The surface covered by the binder ran from a few strands of the target, across some loops and onto its helices, mixing aromatic rings with lysines and arginines. The target was a NUMOD4 domain-containing protein from Bacteroidota, possibly just one domain of it, and the binder was a 66-residue miniprotein.

Here is the target: MENIHQKLTGEIWKPMIIKDMPDNKDYDISNYGRVKSFKTNKEAGAIINGSILKGYKILNLKDSNGRSTKYVHKLVAENFIPKENDLQIYVIHLDFDKSNNHVENLKWVTRTTMFAHQKINPNYKRGTINYSKLTETEVIRLKLKLKRGKFKLYKLAKEFGITHTQLNRIRSGENWGHVKID

And here is the starting binder: MKEEVEYVKTPDGISFKVTKYSSDLAEAEYEHDGKLYIFDLPLDGEVENIEEAIKELVAFIKFMFQ

The two are predicted to dock like this:
């Protein structure tokens, strides 16, 4: 497979420290997020690519105690980026590209900051249209039926292909509050 | 092992879908005003369980979506 060590501009390699495997010396890690294993080729090593979990690059690493799954971006941050405090236990991709594990694209954050970062991710806009079951015209029709009061709410939710929660947010104005009917 | 799906509903009306993809990652889908927001819930087995991640996402939604 890919065992060729292409040089990347400014790439720095160091022995990889793995917190729950402190005696494991089988790996090097780079500031680009590449990982080299010395288990098979002890002299030159071989770059291991791992797999993808919902866009995140992951590795299954083994030692004498078993196997564990590791996020590459967290491994890079653990080896290259100091934390400001102990509440920073998550690592975000600053450019929202989960494949870009260069140290300059990574930052230790709290969980709240991670959620705030994910909330503004521009890539989710492409999924919003396909997931939303309602157009403005359909919301107008739904609000007119709600005003008449003739229908049970669960039947309206089913008719419009939405959940009870989605319907309640429309009723309260939390969602689609800008859409007015007389 | 197949993806596990859970629907979260809080007493104060926050609702979202959680999909657990593995012991290491879950994902929450939250719809607000016709838009879908995706929140990754990393489940690093040393530090966090899915129930605590959900609780903190609920708190975040309460403060950051109105």
């Amino acid at each position: 497979m890919e065992n060729i060590h292409q040089k990347l501009t400014g790439e720095i390699w160091k022995p990889m420290i793995i917190k729950d495997m402190p005696d494991n010396k089988d790996y090097d890690i780079s500031n680009y997020g590449r990982v080299k294993s010395f288990k098979t080729n002890k002299e030159a090593g071989a770059i291991i690519n791992g797999s993808i979990l919902k866009g995140y690059k992951i590795l299954n690493l083994k030692d004498s105690n078993g196997r564990s799954t590791k996020y590459v971006h967290k491994l890079v941050a653990e080896n290259f980026i100091p934390k400001e405090n102990d509440l920073q236990i998550y690592v975000i991709h600053l450019d929202f590209d989960k494949s870009n594990n260069h140290v300059e694209n990574l930052k230790w954050v709290t969980r709240t900051t991670m959620f705030a970062h994910q909330k503004i991710n521009p890539n989710y806009k492409r999924g919003t249209i396909n997931y939303s079951k309602l157009t403005e015209t359909e919301v107008i029709r739904l609000k007119l039926k709600l005003k008449r009061g003739k229908f049970k709410l669960y039947k309206l939710a089913k008719e419009f292909g939405i959940t009870h929660t989605q319907l309640n947010r429309i009723r309260s104005g939390e969602n689609w509050g800008h859409v007015k009917i007389d | 092992m197949k993806e596990e799906v859970e629907y979260v509903k809080t007493p104060d009306g926050i609702s979202f879908k959680v999909t657990k993809y593995s012991s290491d990652l879950a994902e929450a889908e939250y719809e607000h005003d016709g838009k879908l927001y995706i929140f990754d819930l990393p489940l690093d087995g040393e530090v966090e369980n899915i129930e605590e991640a959900i609780k903190e996402l609920v708190a975040f939604i309460k403060f950051m979506f109105q």

Nothing was measured at the bench: every structure was computed, and every effect was judged from the predicted interface. A script chose mutations in the binder, each time starting from the best design so far, which I'll call the incumbent.

Once proline 42 to leucine and methionine 64 to histidine were made, the binder was predicted to grip the target more tightly than the starting design. On the fourth strand, Pro42 had rested against the target's Tyr90 and Met114, whereas leucine reached Tyr56 and Tyr71, plausible partners for a greasy side chain. In the helix, Met64 had leaned on the target's Lys119, while histidine only grazed it and Thr112. Neither mutation could be credited alone, and both went into the new incumbent.

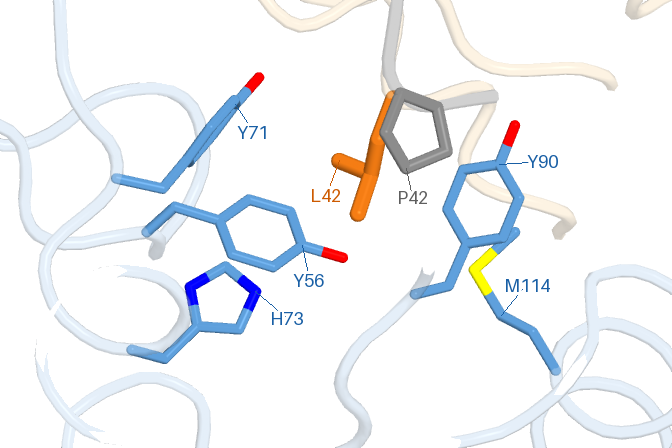
Proline 42 to leucine near Tyr56, Tyr71, Tyr90 and Met114, with the old side chain gray, the new one orange and target residues blue. Only one of the repeated predictions is pictured each time, with dashes for its possible hydrogen bonds; the text goes by what most predictions agree on, which may be fewer bonds.

The complex bearing methionine 1 to serine and leucine 25 to isoleucine was likely about as tight as the incumbent's. Position 1 had no lasting contact either way. On the third strand, isoleucine kept leucine's packing against the target's Leu53, Lys54 and Tyr56, although the binder shifted. A similar hydrocarbon apparently served, and the incumbent stayed.

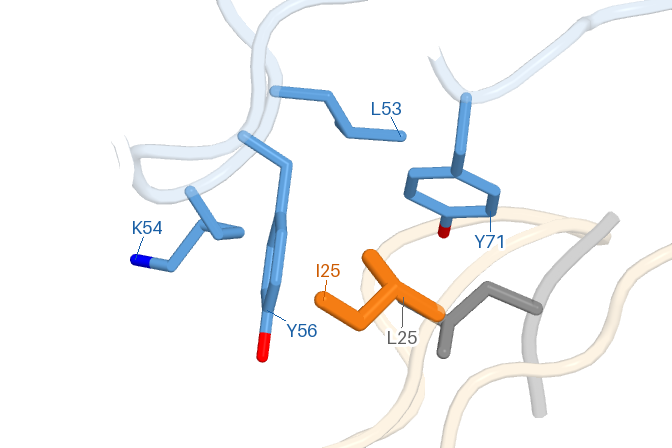
Leucine 25 to isoleucine beside the target's Leu53, Lys54 and Tyr56.

Introduced into the incumbent, glutamate 48 to aspartate and leucine 57 to tryptophan produced a large predicted loss in binding. Both sat in the helix, where Glu48 had hydrogen-bonded to the target's Tyr90 and paired with Arg111, and Leu57 had lain against Phe115. The variant could not be placed reliably, so I can only suggest that aspartate fell short or tryptophan crowded the ring.

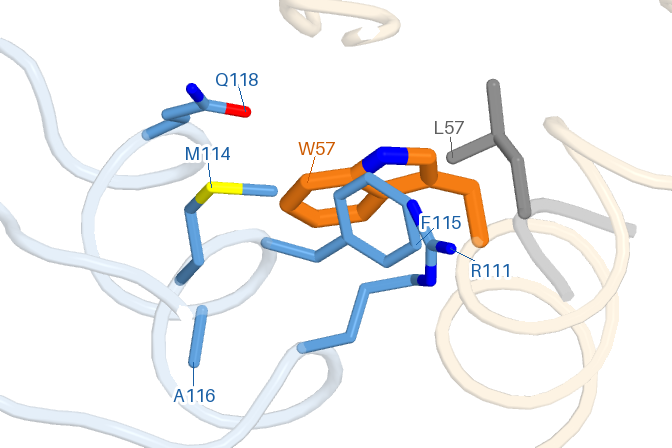
Leucine 57 to tryptophan, overlaid on the earlier pose near the target's Phe115.

With leucine 41 to tyrosine and leucine 42 to methionine, predicted affinity decreased sharply. These strand neighbours had touched the target's Phe115 and its Tyr56 and Tyr71, respectively. No trustworthy complex emerged; perhaps tyrosine was too bulky beside Phe115, though methionine could have contributed.

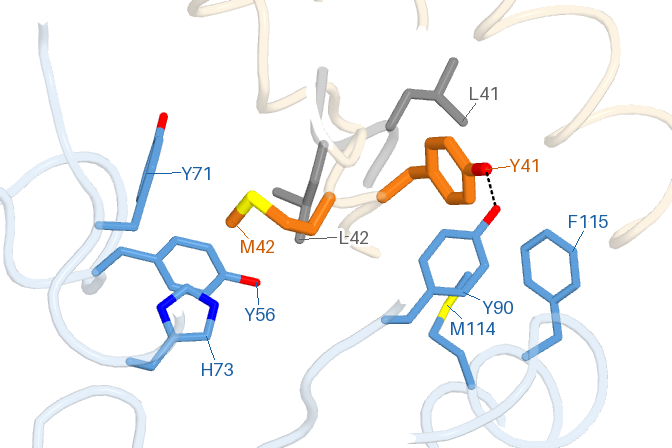
Leucine 41 to tyrosine and leucine 42 to methionine near the target's Tyr56, Tyr71 and Phe115.

Now, when it came to aspartate 40 to glutamate and leucine 41 to lysine, modelled binding got much worse. Asp40, on the fourth strand, had packed against and hydrogen-bonded to the target's Tyr56, formed a salt bridge with Lys98, and made a backbone hydrogen bond to Gln118. Glutamate kept the charge but lengthened the reach, while lysine brought charge to a hydrophobic contact. Either might explain why the binder found no convincing position.

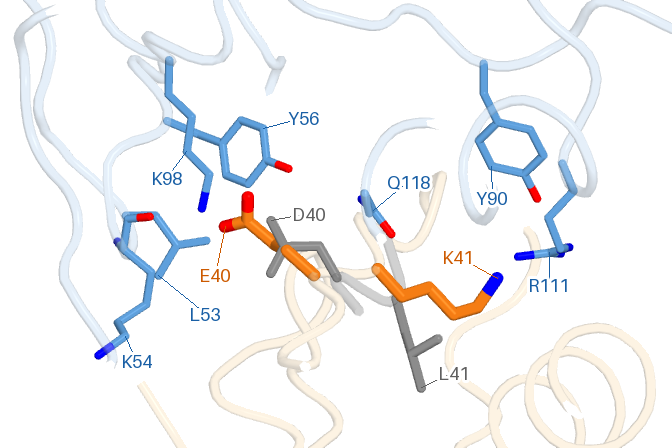
Aspartate 40 to glutamate and leucine 41 to lysine, overlaid near the target's Tyr56, Lys98 and Gln118.

After phenylalanine 39 to tyrosine and aspartate 40 to serine, the expected grip was far looser than the incumbent's. Phe39 had nestled against the target's Phe115 and Lys119, where an added hydroxyl may have fitted poorly, and serine had no charge to offer Lys98. The new arrangement remained uncertain.

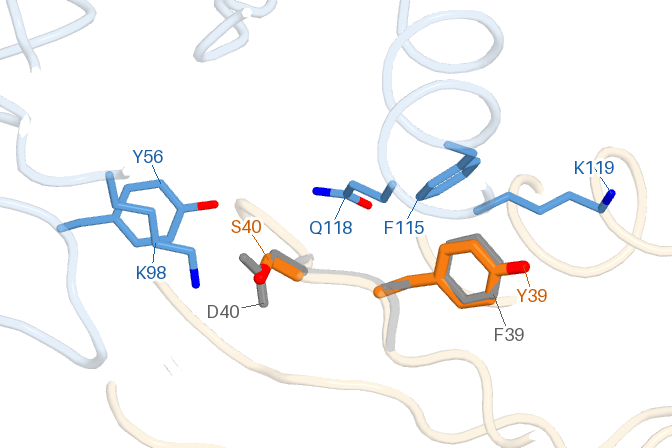
Phenylalanine 39 to tyrosine and aspartate 40 to serine, overlaid near the target's Lys98, Phe115 and Lys119.

The complex bearing glutamate 29 to aspartate, aspartate 40 to asparagine, alanine 53 to serine and phenylalanine 60 to isoleucine was likely much looser. Glu29 and Ala53 had only brushed the target, but Phe60, in the helix, had covered its Thr112, Phe115, Ala116 and Lys119. Without a dependable structure, I would suspect the loss of that ring or of Asp40's charge.

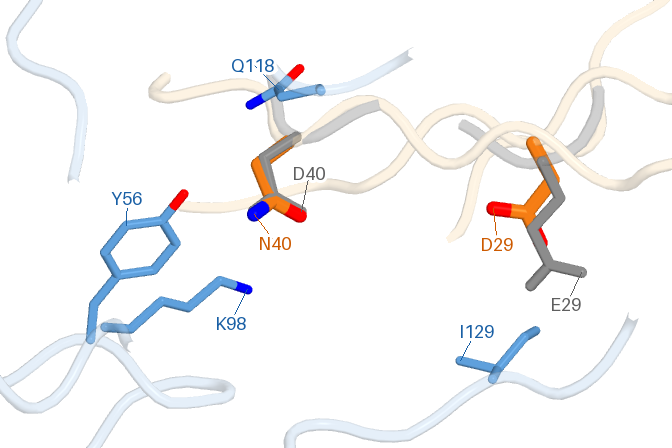
Aspartate 40 to asparagine and glutamate 29 to aspartate, overlaid near the target's Tyr56, Lys98 and Ile129.

Tyrosine 21 to glutamine, glutamate 48 to tyrosine, leucine 57 to tyrosine and phenylalanine 60 to leucine together produced a steep computed loss. Tyr21, on the second strand, had lain along the target's Lys54. The other mutations removed an acid facing Arg111 and reshaped the packing around Phe115. The docking was unresolved, and so was the blame.

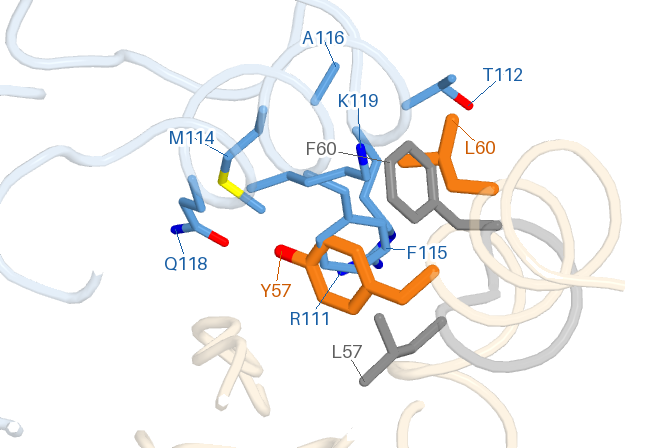
Phenylalanine 60 to leucine and leucine 57 to tyrosine, overlaid near the target's Thr112, Phe115 and Lys119.

Given tyrosine 21 to tryptophan and glutamate 48 to tryptophan, affinity was expected to fall a long way. Large rings replaced the partners of the target's Lys54 and Arg111, and no credible complex resulted. Tryptophan can pack against such side chains, but here it may have lacked room.

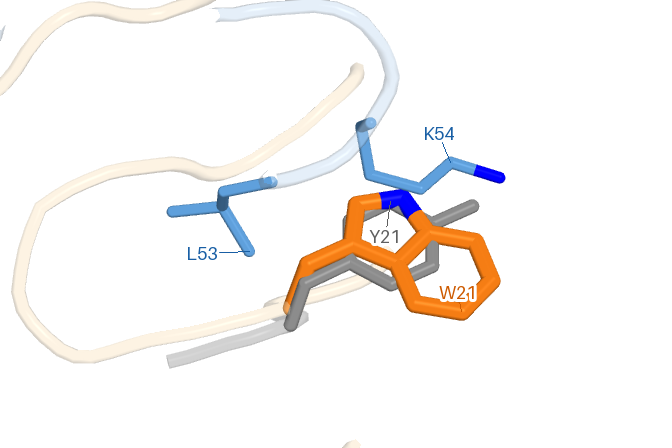
Tyrosine 21 to tryptophan, overlaid near the target's Leu53 and Lys54.

As for tyrosine 21 to glutamate, aspartate 40 to tyrosine, leucine 57 to valine and phenylalanine 60 to arginine, predicted binding got far worse. The placement was again unreliable. The acid serving the target's Lys98 was gone, valine offered Phe115 less surface, and arginine possibly brought positive charge too near Lys119.

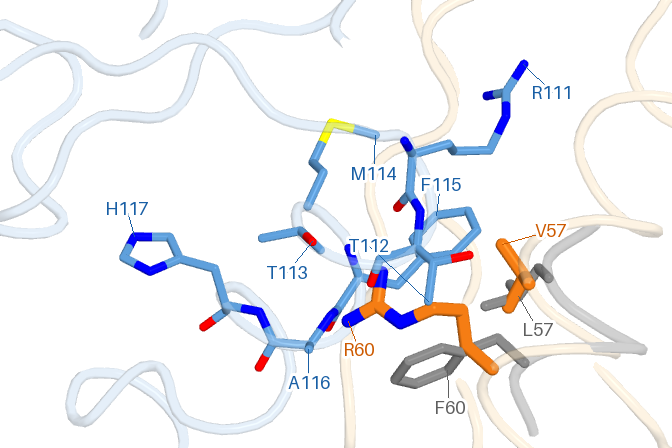
Phenylalanine 60 to arginine and leucine 57 to valine, overlaid near the target's Arg111, Thr112 and Phe115.

Once glutamate 27 to glutamine and isoleucine 38 to valine were made, the binder was predicted to hold on more tightly. On the third strand, Glu27 had hardly reached the target's Lys54, whereas glutamine settled against it. On the fourth, valine kept isoleucine's contact with the target's Tyr124, while the binder's Leu36 lost touch with Ile129. Closer packing on Lys54 may have helped, but the mutations were never separated. This became the incumbent.

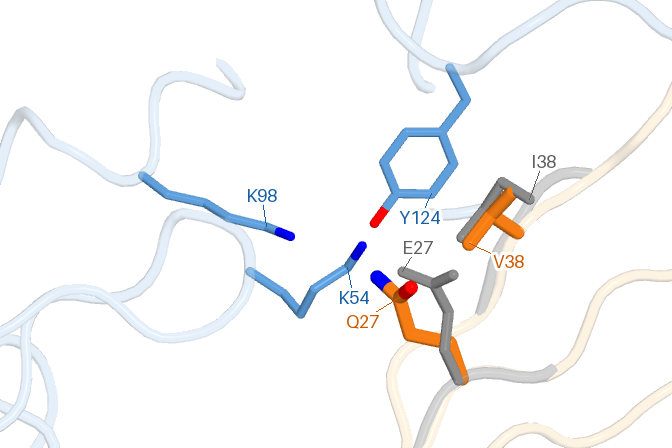
Isoleucine 38 to valine and glutamate 27 to glutamine near the target's Lys54 and Tyr124, with the old binder overlaid on the new pose.

The complex carrying serine 22 to alanine, aspartate 40 to glutamate, glutamate 48 to tryptophan and phenylalanine 60 to tyrosine was likely far weaker, and its geometry was doubtful. Ser22 had only skimmed the target's Leu53, and Glu48 by now had no persistent contact. That pointed tentatively to positions 40 and 60, where even conservative substitutions may have spoiled the fit.

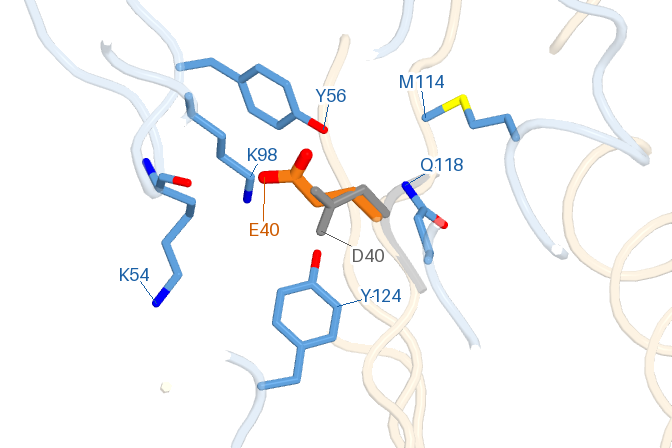
Aspartate 40 to glutamate, overlaid near the target's Tyr56, Lys98 and Gln118.

Introducing aspartate 24 to tyrosine, leucine 42 to proline, asparagine 49 to lysine and isoleucine 50 to leucine produced a predicted gain. In its loop, Tyr24 gave up aspartate's hydrogen bond to the target's Thr69 and packing on Tyr71, but still lay against Thr69 and kept the backbone bond to Tyr71. The restored Pro42 held the target's Tyr90 and Met114 while releasing Tyr56 and Tyr71. Helix positions 49 and 50 made no steady contact before or after. The contacts did not explain the gain, and all four mutations were carried forward.

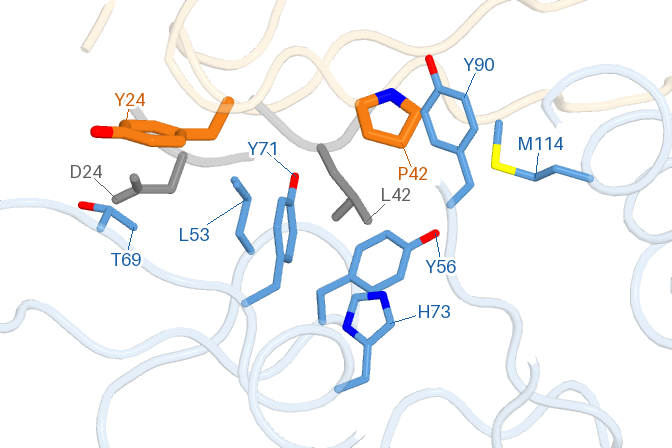
Leucine 42 to proline and aspartate 24 to tyrosine near the target's Thr69, Tyr71, Tyr90 and Met114.

With leucine 25 to alanine, lysine 35 to serine, tyrosine 37 to lysine and glutamate 52 to lysine, computed affinity dropped heavily, leaving no clear binding arrangement. On the fourth strand, Lys35 had touched the target's Thr128 and Tyr37 its Lys119; Glu52 had no regular partner. Alanine probably underfilled Leu25's place, and a lysine facing Lys119 may have been repelled.

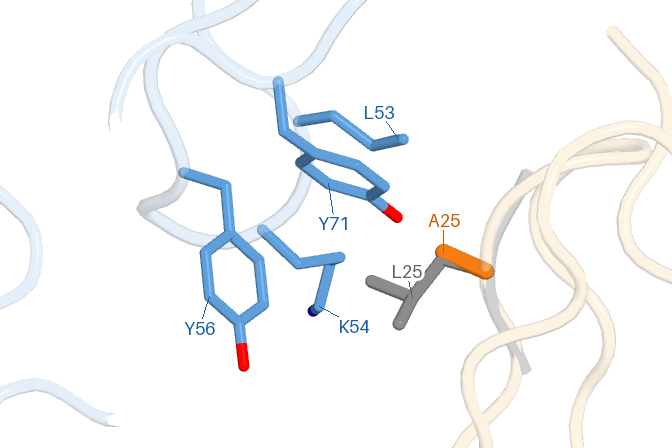
Leucine 25 to alanine, overlaid near the target's Leu53, Lys54 and Tyr56.

When it came to leucine 25 to tyrosine and lysine 35 to asparagine, modelled binding got much worse. Tyrosine still met the target's Leu53, Lys54 and Tyr56, but the binder moved: position 35 traded Thr128 for Arg126, and Pro42 picked up Tyr71. Keeping the same neighbours did not guarantee the same fit, and the larger ring may have forced the move.

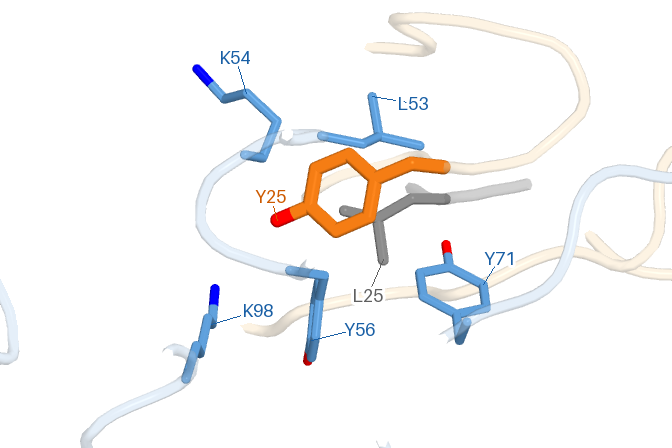
Leucine 25 to tyrosine beside the target's Leu53, Lys54 and Tyr56.

After tyrosine 24 to tryptophan, leucine 36 to alanine, glutamate 52 to glutamine and glutamate 56 to lysine, the predicted grip was far looser, with no settled pose. Tyr24 had rested on the target's Thr69, and Leu36 on its Tyr131. In the helix, Glu56 had formed a salt bridge with the target's Arg111, making that charge reversal a natural suspect, alongside the shrunken side chain at 36.

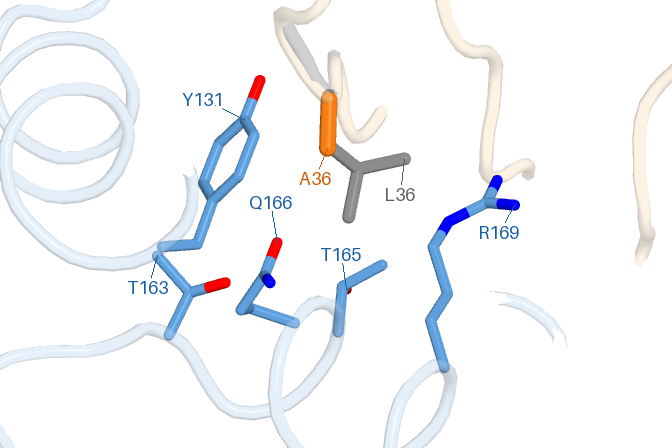
Leucine 36 to alanine, overlaid near the target's Tyr131 and Arg169.

The complex bearing glutamate 31 to alanine, lysine 35 to methionine, leucine 36 to tryptophan and histidine 64 to tyrosine was likely looser than the incumbent's. The binder shifted, and alanine lost the third strand's salt bridge to the target's Arg169. Positions 35 and 36 left Thr128 and Tyr131 and merely grazed Arg126. Tyr64 gained packing on the target's Thr112, apparently too little to compensate.

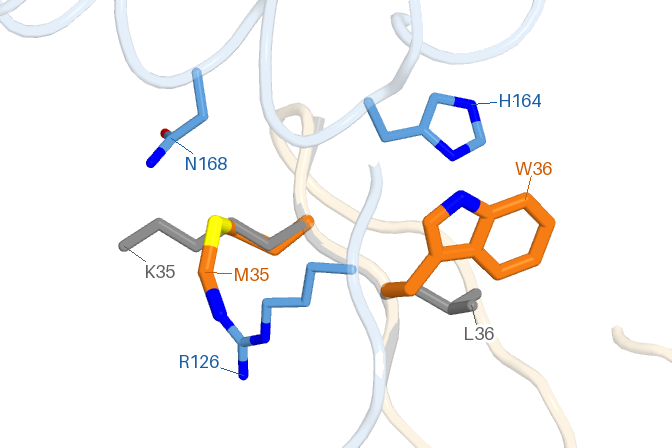
Leucine 36 to tryptophan and lysine 35 to methionine near the target's Arg126, with the old binder overlaid on the new pose.

So the best design overall carried Tyr24, Gln27, Val38, Lys49, Leu50 and His64, with Pro42 back where it began. Its interface was confidently modelled, and its predicted binding was far better than the starting design's.

Here is its sequence: MKEEVEYVKTPDGISFKVTKYSSYLAQAEYEHDGKLYVFDLPLDGEVEKLEEAIKELVAFIKFHFQ

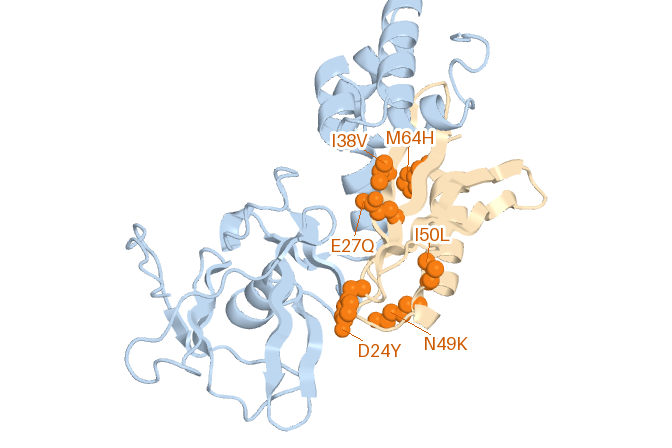
The final complex, with the target pale blue, the binder pale orange and side chains that differ from the start as orange spheres.

What, then, did this target want? Mutations always came in groups, so these are inferences. The predictions favored a hydrophobic core of binder Phe39, Leu41, Leu57 and Phe60 around the target's Phe115, and a short acid at 40 serving its Tyr56 and Lys98. They favored a medium-sized aliphatic residue at 25, tyrosines at 21 and 37 against the target's Lys54 and Lys119, and leucine at 36 against its Tyr131. Binder acids at 31, 44 and 56 matched the target's Arg169, Lys74 and Arg111, while position 42 accommodated proline or leucine, and 24 aspartate or tyrosine.

The predictions argued against replacing Asp40 or Phe60 even with close relatives, resizing the core leucines, and setting positive charges opposite the target's lysines and arginines.